Designing a nanobody against a bacterial Pleckstrin homology domain

The target is a bacterial Pleckstrin homology domain-containing protein: MALFGNAHSIDPAQAQQEYARLLGQGEQVHAAYLLIRDTILFTDRRLILVDKQGITGKKTEYHSIPYRSITHFAVETAGHFDLDAELKIWLSGSQTPVQKTFTKGVDIYEVQAILTQFVAR

The starting nanobody, numbered sequentially rather than by an antibody scheme: QVQLVESGGGSVQAGGSLRLSCAASGSTSSLHYVGWFRQAPGKEREGVAALRGIDLTAYYANSVKGRFTVSLDNAKNTVYLQMNSLKPEDTALYYCAATYTGVGNPLRPEDYGYWGQGTQVTVSA

A model of the two together, with the target as the first chain:
Amino acid sequence: MALFGNAHSIDPAQAQQEYARLLGQGEQVHAAYLLIRDTILFTDRRLILVDKQGITGKKTEYHSIPYRSITHFAVETAGHFDLDAELKIWLSGSQTPVQKTFTKGVDIYEVQAILTQFVAR
Amino acid sequence: QVQLVESGGGSVQAGGSLRLSCAASGSTSSLHYVGWFRQAPGKEREGVAALRGIDLTAYYANSVKGRFTVSLDNAKNTVYLQMNSLKPEDTALYYCAATYTGVGNPLRPEDYGYWGQGTQVTVSA
Repeated sequence: MALFGNAHSIDPAQAQQEYARLLGQGEQVHAAYLLIRDTILFTDRRLILVDKQGITGKKTEYHSIPYRSITHFAVETAGHFDLDAELKIWLSGSQTPVQKTFTKGVDIYEVQAILTQFVAR
Repeated sequence: QVQLVESGGGSVQAGGSLRLSCAASGSTSSLHYVGWFRQAPGKEREGVAALRGIDLTAYYANSVKGRFTVSLDNAKNTVYLQMNSLKPEDTALYYCAATYTGVGNPLRPEDYGYWGQGTQVTVSA
């Protein structure tokens, strides 16, 4: 197995351990994705955006988005498994979407399927 | 979880070279960073070099830039630290470390959760 062969995502069991203090009792990580600066966690309860802030990155923001707060979402791709794909998520009461760009190696259709599972019900 | 084993340490005269190896096993494919750290007697552990997994960007402490090179051999799941033009001040116990999560500073030891046992490098005047 190649070292860093899947550096765009974290195994859910590993993410469960790494982020245990952030998670509620019984909360399960379903998927986790690594971007250059950010981490995106999909749990069985919420989307969590982990954002290292500032030049030093010493401050971290944990932005919890209950799936119930997501009104709609969109995936943009160039029609191939491109280098970059874009996810937009609209929150109740907000006109500006949360927007995240995934790097090559991430299957954005997998991300859309996860959102469908938790949001479209 | 990842396990890390360093090797390649030893004694060398100033101006010499050594190559350290960090062999990784276990859950290696989703690592975010692998870094090299060192600790001299009586000093705090400090970052030396690191690789970011998503794009293989290398980071170096100012004290080693131009002398040390971090690299990857994917076939062997091994990260190397090539150390050239060694100085007595480079004498330290060298550690390989890894993390699955993002870091603010790739050379900050506090952001790394998984560590090897270390390999000693001694540079004689």

The structures and binding effects that follow, however believable, are computed rather than measured.

1. Is G102P with V103F an upgrade over the starting sequence? Result: Yes, a predicted upgrade. These CDR3 positions originally only graze the target. Now P102 rests on target I10, while F103 lies against I10 and the helical residues Q14, E18 and Y19. The binder's H32 also trades its contact with target L34 for backbone hydrogen bonds to A7 and S9. A stiffer loop and a broad aromatic ring could both help. This variant becomes the parent sequence.

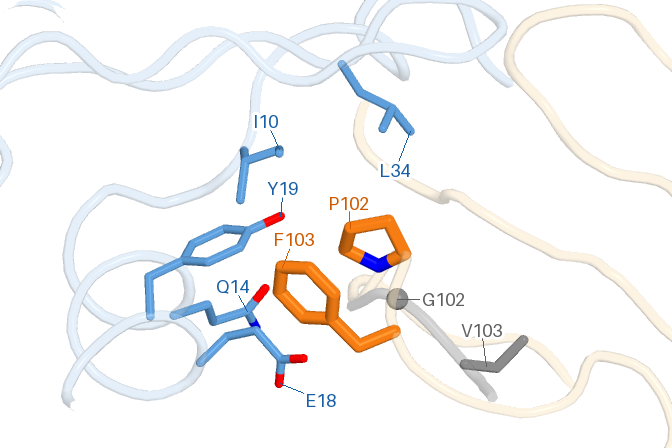
G102P and V103F near target I10, Q14, E18, Y19 and L34, with the old binder laid onto the new pose (old side chains gray, new ones orange, target residues blue). The close-ups each come from a single predicted structure, whose polar contacts are dashed; the description keeps to bonds found in a majority of the models.

2. Is T28L with D55I expected to be affinity-enhancing or affinity-reducing? Result: Expected to be strongly reducing. In the parent, T28 in CDR1 touches target L3 and makes a backbone hydrogen bond with F4, while D55 in CDR2 sits against target I36. The variant has no reliable binding pose, so adding hydrophobic side chains beside hydrophobic target residues is no guarantee of a fit. The parent stays.

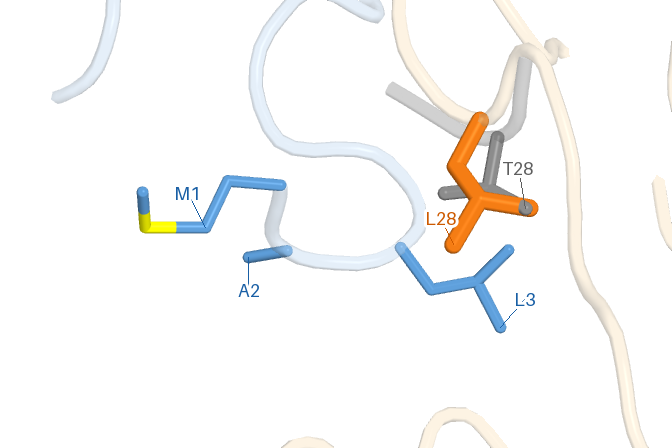
T28L near target M1, A2 and L3, with the variant laid onto the parent's pose.

3. Will I54M with F103D let the binder engage the target more strongly? Result: No, far less strongly in the prediction. The parent's I54, in CDR2, nestles against target A7, H8, L34 and I36, and F103 covers the helix. Aspartate removes that ring and would put a negative charge near target E18, a plausible reason why no convincing pose emerges, though methionine may contribute. Both mutations are dropped.

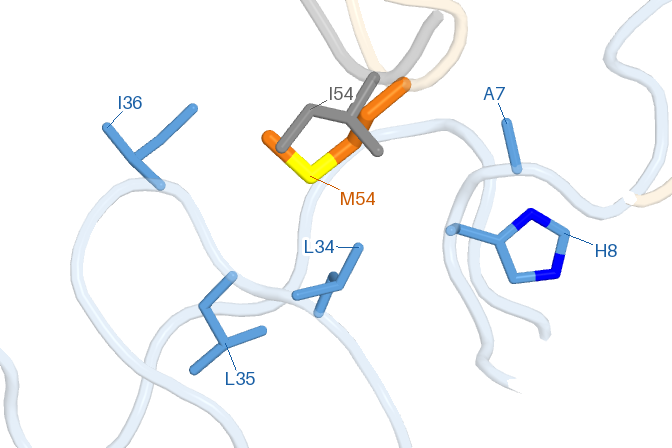
I54M beside target A7, H8, L34, L35 and I36.

4. If the parent sequence acquires V34L and I54L, which way would binding move? Result: Sharply downward, by prediction. The binder's V34, in CDR1, contacts target F4, and I54 touches the patch around target L34 and I36. Both swaps are chemically mild, yet the complex cannot be modelled with confidence. This pair alone cannot show which is responsible, and the parent stands.

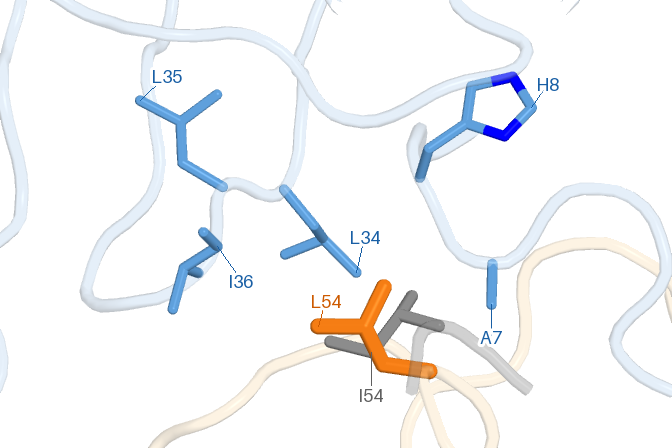
I54L among target A7, H8, L34, L35 and I36.

5. Does Y33H with D55R reduce the binder's affinity? Result: Yes, predicted affinity decreases. Binder position 33 only brushes target F4 with either side chain, and R55 leans on target I36 as D55 did. Elsewhere, binder I54 loses target A7, while L51 and N77 gain packing against target F4 and L3, respectively. These shifts do not clearly explain the decline. Neither mutation is kept.

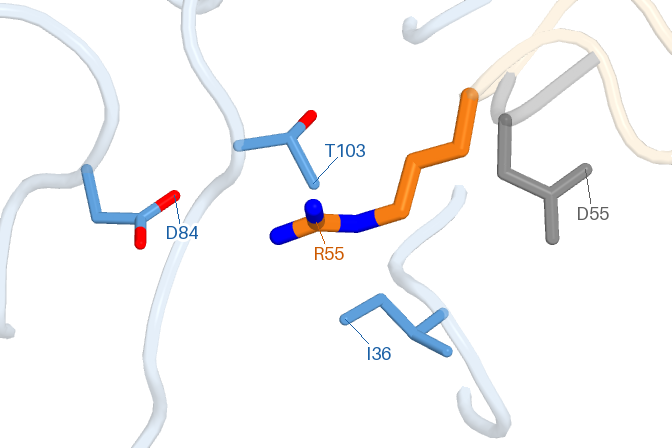
D55R with target I36, D84 and T103.

6. Should I expect Y100K with P102M to boost binding? Result: No, expect a steep decline. In the parent's CDR3, Y100 has only a glancing contact with target Q14, while P102 sits on target I10. The variant finds no dependable pose. Trading two rings for long, flexible chains may unsettle the loop that presents F103. The parent is unchanged.

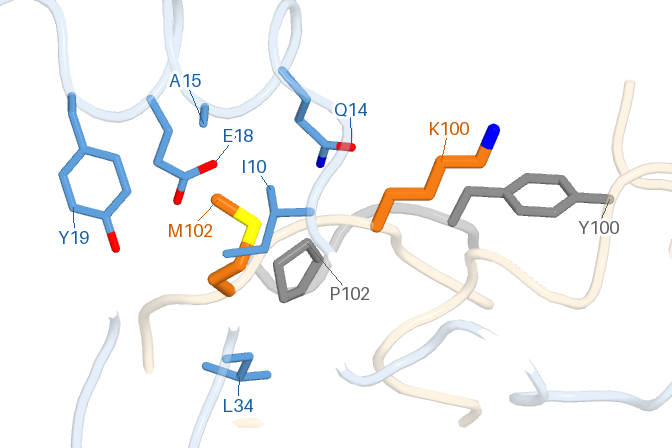
Y100K and P102M near target I10, Q14, A15, E18, Y19 and L34.

7. Is I54G an upgrade over the parent sequence? Result: No, a large predicted downgrade. Glycine removes the side chain that meets target A7, H8, L34 and I36, and no credible pose remains. This single mutation suggests that the largely hydrophobic patch needs filling, although glycine may also loosen CDR2. I54 stays.

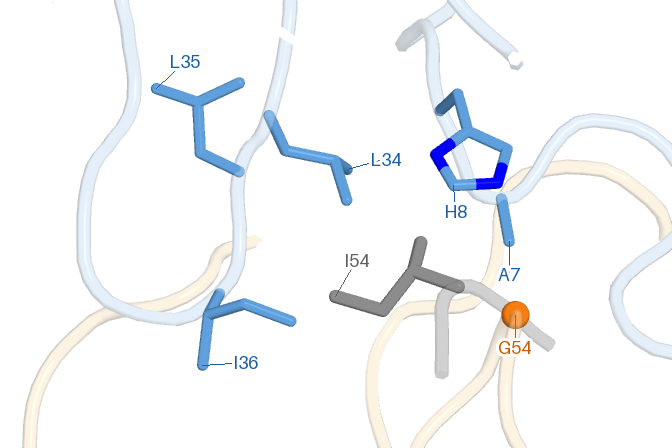
I54G facing target A7, H8, L34, L35 and I36.

8. Is S29N with L31R expected to enhance or reduce affinity? Result: Expected to reduce it greatly. The parent's S29 forms backbone-to-backbone hydrogen bonds with target G5 and N6, and L31 lies against target F4. The variant cannot be placed reliably. A charged arginine is probably a poor partner for that phenylalanine, though asparagine could also disturb the backbone pairing. Both are discarded.

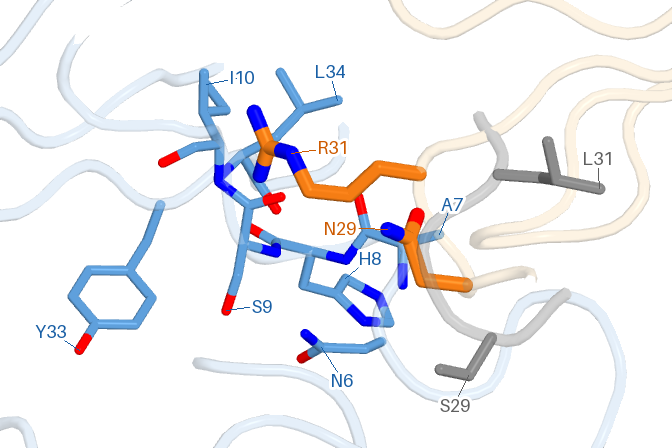
S29N and L31R near target N6, A7, H8, S9, I10, Y33 and L34, with the variant laid onto the parent's pose.

9. Will V34F let the binder engage the target more strongly? Result: No, about as strongly in the model. The larger side chain keeps valine's contact with target F4 and also reaches L3. A hydrogen bond to the target's L3 backbone passes from the binder's framework residue N77 to N74, and binder F103 picks up target A15. There is evidently room for a ring, but the added contact brings no net benefit, so the parent keeps V34.

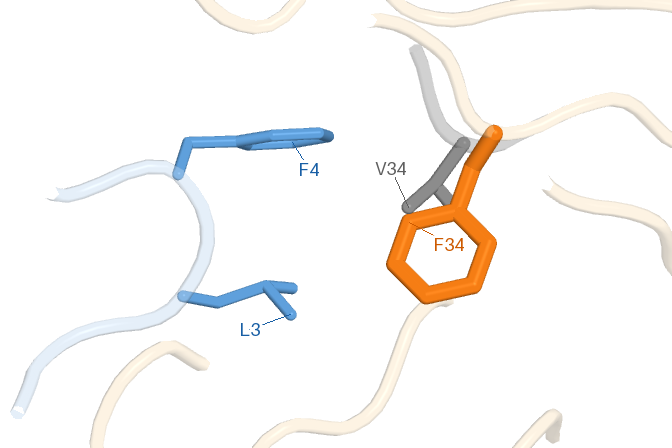
V34F beside target L3 and F4.

10. If the parent sequence takes on P102L, where would binding go? Result: Far downward, according to the prediction. Leucine could in principle cover target I10 as proline does, yet no trustworthy pose appears. Together with variant 6, this suggests that proline's compact shape or its restraint on the CDR3 backbone matters more than hydrophobicity alone. P102 is retained.

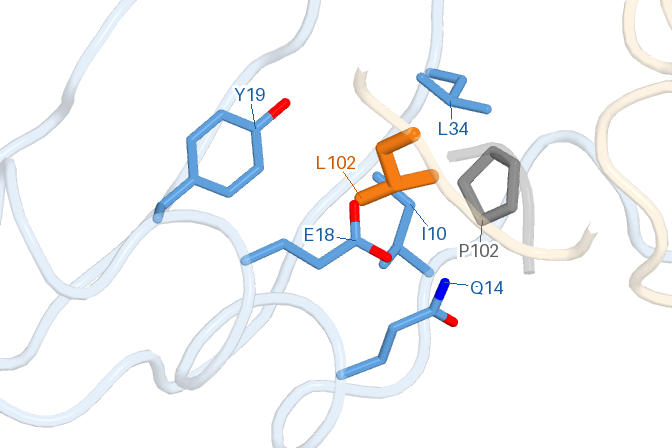
P102L near target I10, Q14, E18, Y19 and L34.

11. Does L31F reduce the binder's affinity? Result: Yes, predicted affinity falls steeply. The parent's L31 presses on target F4, and with a phenylalanine in its place the binding pose becomes uncertain. Since the arginine-bearing variant 8 also fares badly, this spot seems to need a hydrophobic side chain of about leucine's size and shape. L31 stays.

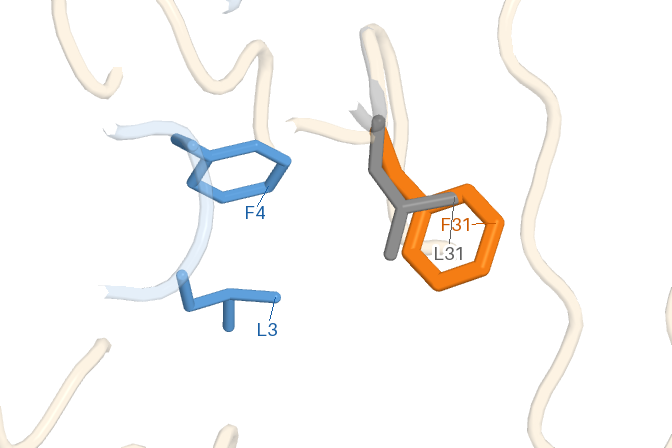
L31F next to target L3 and F4, with the variant laid onto the parent's pose.

12. Should I expect I54L by itself to boost binding? Result: Yes, a boost is predicted. Leucine keeps isoleucine's contacts with target H8, L34 and I36, giving up A7 and gaining L35. Moving the side chain's branch outward seems to suit this hydrophobic loop. It also implicates V34L, alone or in combination, in the decline of variant 4. This variant is the new parent sequence.

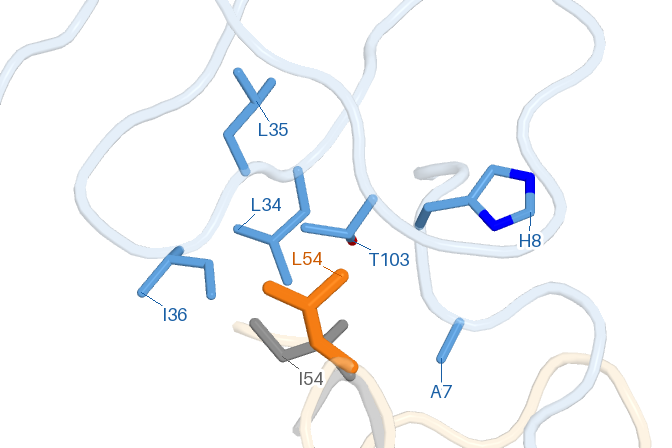
I54L with target A7, H8, L34, L35, I36 and T103.

13. Is R52Q with G53L an upgrade over the parent sequence? Result: No, a major downgrade is predicted. In the parent's CDR2, R52 skims target I36, and G53 skims target F4 and A7. Light as those contacts are, the variant has no well-defined pose. Leucine may crowd a space that only glycine fits, or the loop may depend on arginine. Neither mutation carries forward.

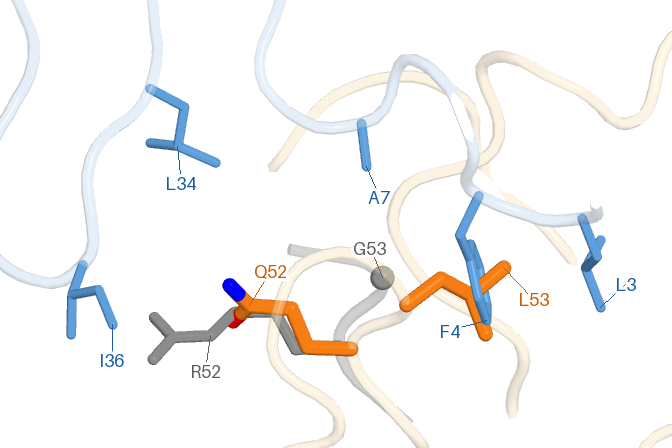
R52Q and G53L near target L3, F4, A7, L34 and I36, with the variant laid onto the parent's pose.

14. Is S30T with H32Y expected to strengthen or weaken affinity? Result: Expected to weaken it severely. The binder's S30 hardly meets target N6, but H32 rests on target A7 and hydrogen-bonds to the backbone of A7 and S9. No convincing pose survives. The longer tyrosine probably cannot reproduce histidine's bonding geometry, though threonine is not ruled out as a cause. The parent stays.

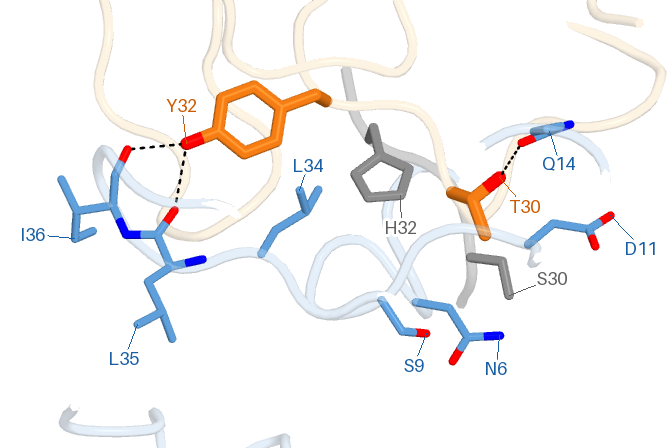
S30T and H32Y near target N6, S9, D11, Q14, L34, L35 and I36.

15. Will Y33R with V34I let the binder engage the target more strongly? Result: Yes, more strongly in the prediction. Binder R33, like the tyrosine, only grazes target F4, while I34 extends valine's F4 contact to L3. Binder R52 gains hydrogen bonds to the backbone of target L35 and I36, and F103 reaches target A15, though N77 loses its bond to target M1. Since V34F also reaches L3 without a gain, the new R52 bonds may matter more. Neither mutation can be credited alone, and both join the parent sequence.

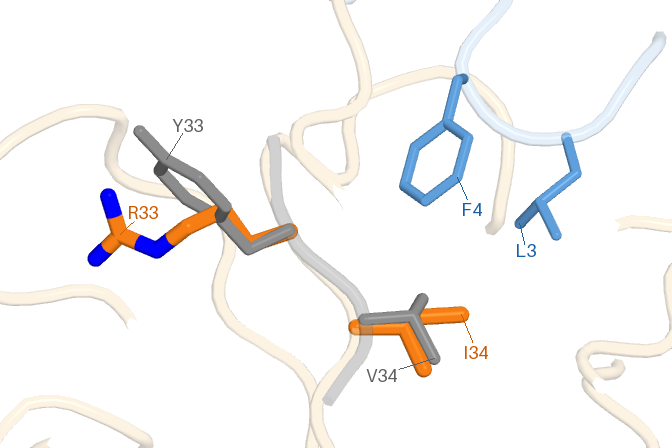
Y33R and V34I beside target L3 and F4.

16. Suppose the parent sequence acquires L54P: which direction would binding move? Result: A long way down, the model predicts. The parent's L54 spans target H8, L34, L35, I36 and T103, whereas proline reaches only A7 and H8. The binder also loses R52's hydrogen bonds and D55's contact with target I36. Proline appears too short for the patch and may reshape CDR2. L54 is kept.

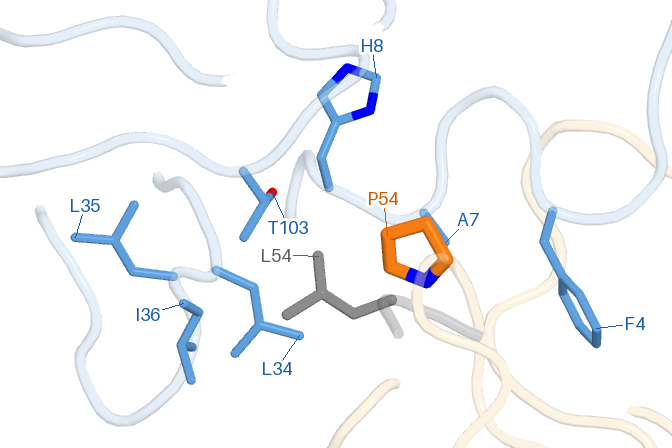
L54P near target F4, A7, H8, L34, L35, I36 and T103.

17. Does L56Q with T99I reduce the binder's affinity? Result: No, predicted affinity holds steady. Glutamine in CDR2 gives up L56's contact with target F4, and CDR3 position 99 has no lasting target contact before or after. Binder T101 newly touches target Q14. Either L56 contributes little or the changes offset each other. The parent remains.

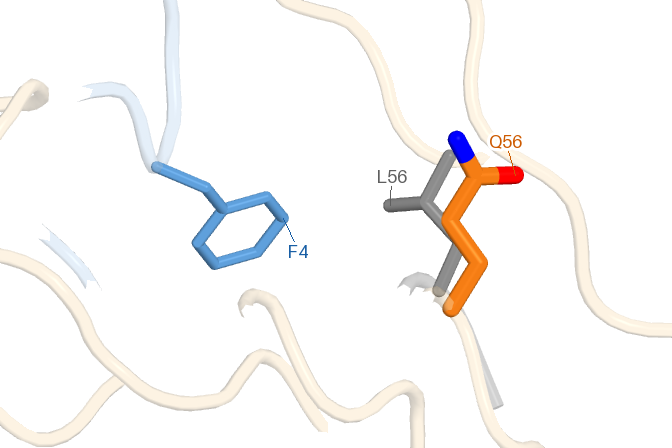
L56Q with target F4.

The best design is variant 15, which carries Y33R, V34I, I54L, G102P and V103F. It is predicted to bind far better than the starting nanobody, with moderate confidence in the modelled interface.

Its sequence: QVQLVESGGGSVQAGGSLRLSCAASGSTSSLHRIGWFRQAPGKEREGVAALRGLDLTAYYANSVKGRFTVSLDNAKNTVYLQMNSLKPEDTALYYCAATYTPFGNPLRPEDYGYWGQGTQVTVSA

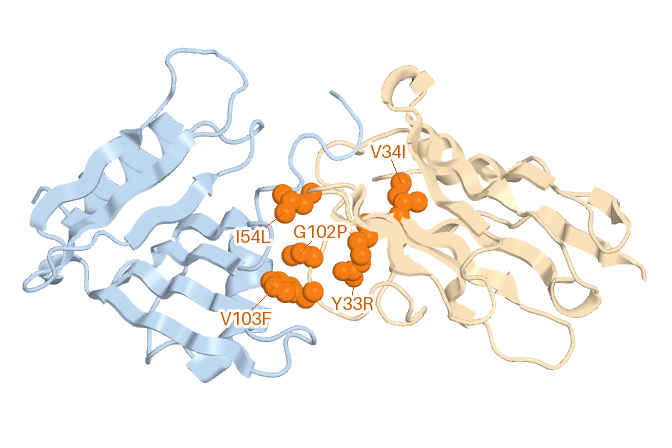
The whole final complex, with the target pale blue, the binder pale orange and side chains that differ from the start as orange spheres.

So what does this target want? Along its N-terminal stretch, the predictions favor hydrophobic cover for L3 and F4, supplied by binder L31 and I34 with framework L72. They also favor keeping the hydrogen bonds from binder T28, S29, H32 and N77 to the target backbone. At the target's L34 to I36 loop, they favor leucine at binder position 54, with R52 bonding to the backbone nearby. Against target I10 and the adjoining helix, they favor a compact proline at binder position 102 and an aromatic ring at 103.

The predictions argue against glycine or proline at binder position 54, leucine at 102 and phenylalanine at 31. Paired mutations also suggest avoiding leucine at 34, charge at 31 or 103, and extra bulk at 32 or 53. Throughout, the modelled preference is for side chains of the right shape, as more bulk or hydrophobicity alone does not reliably help.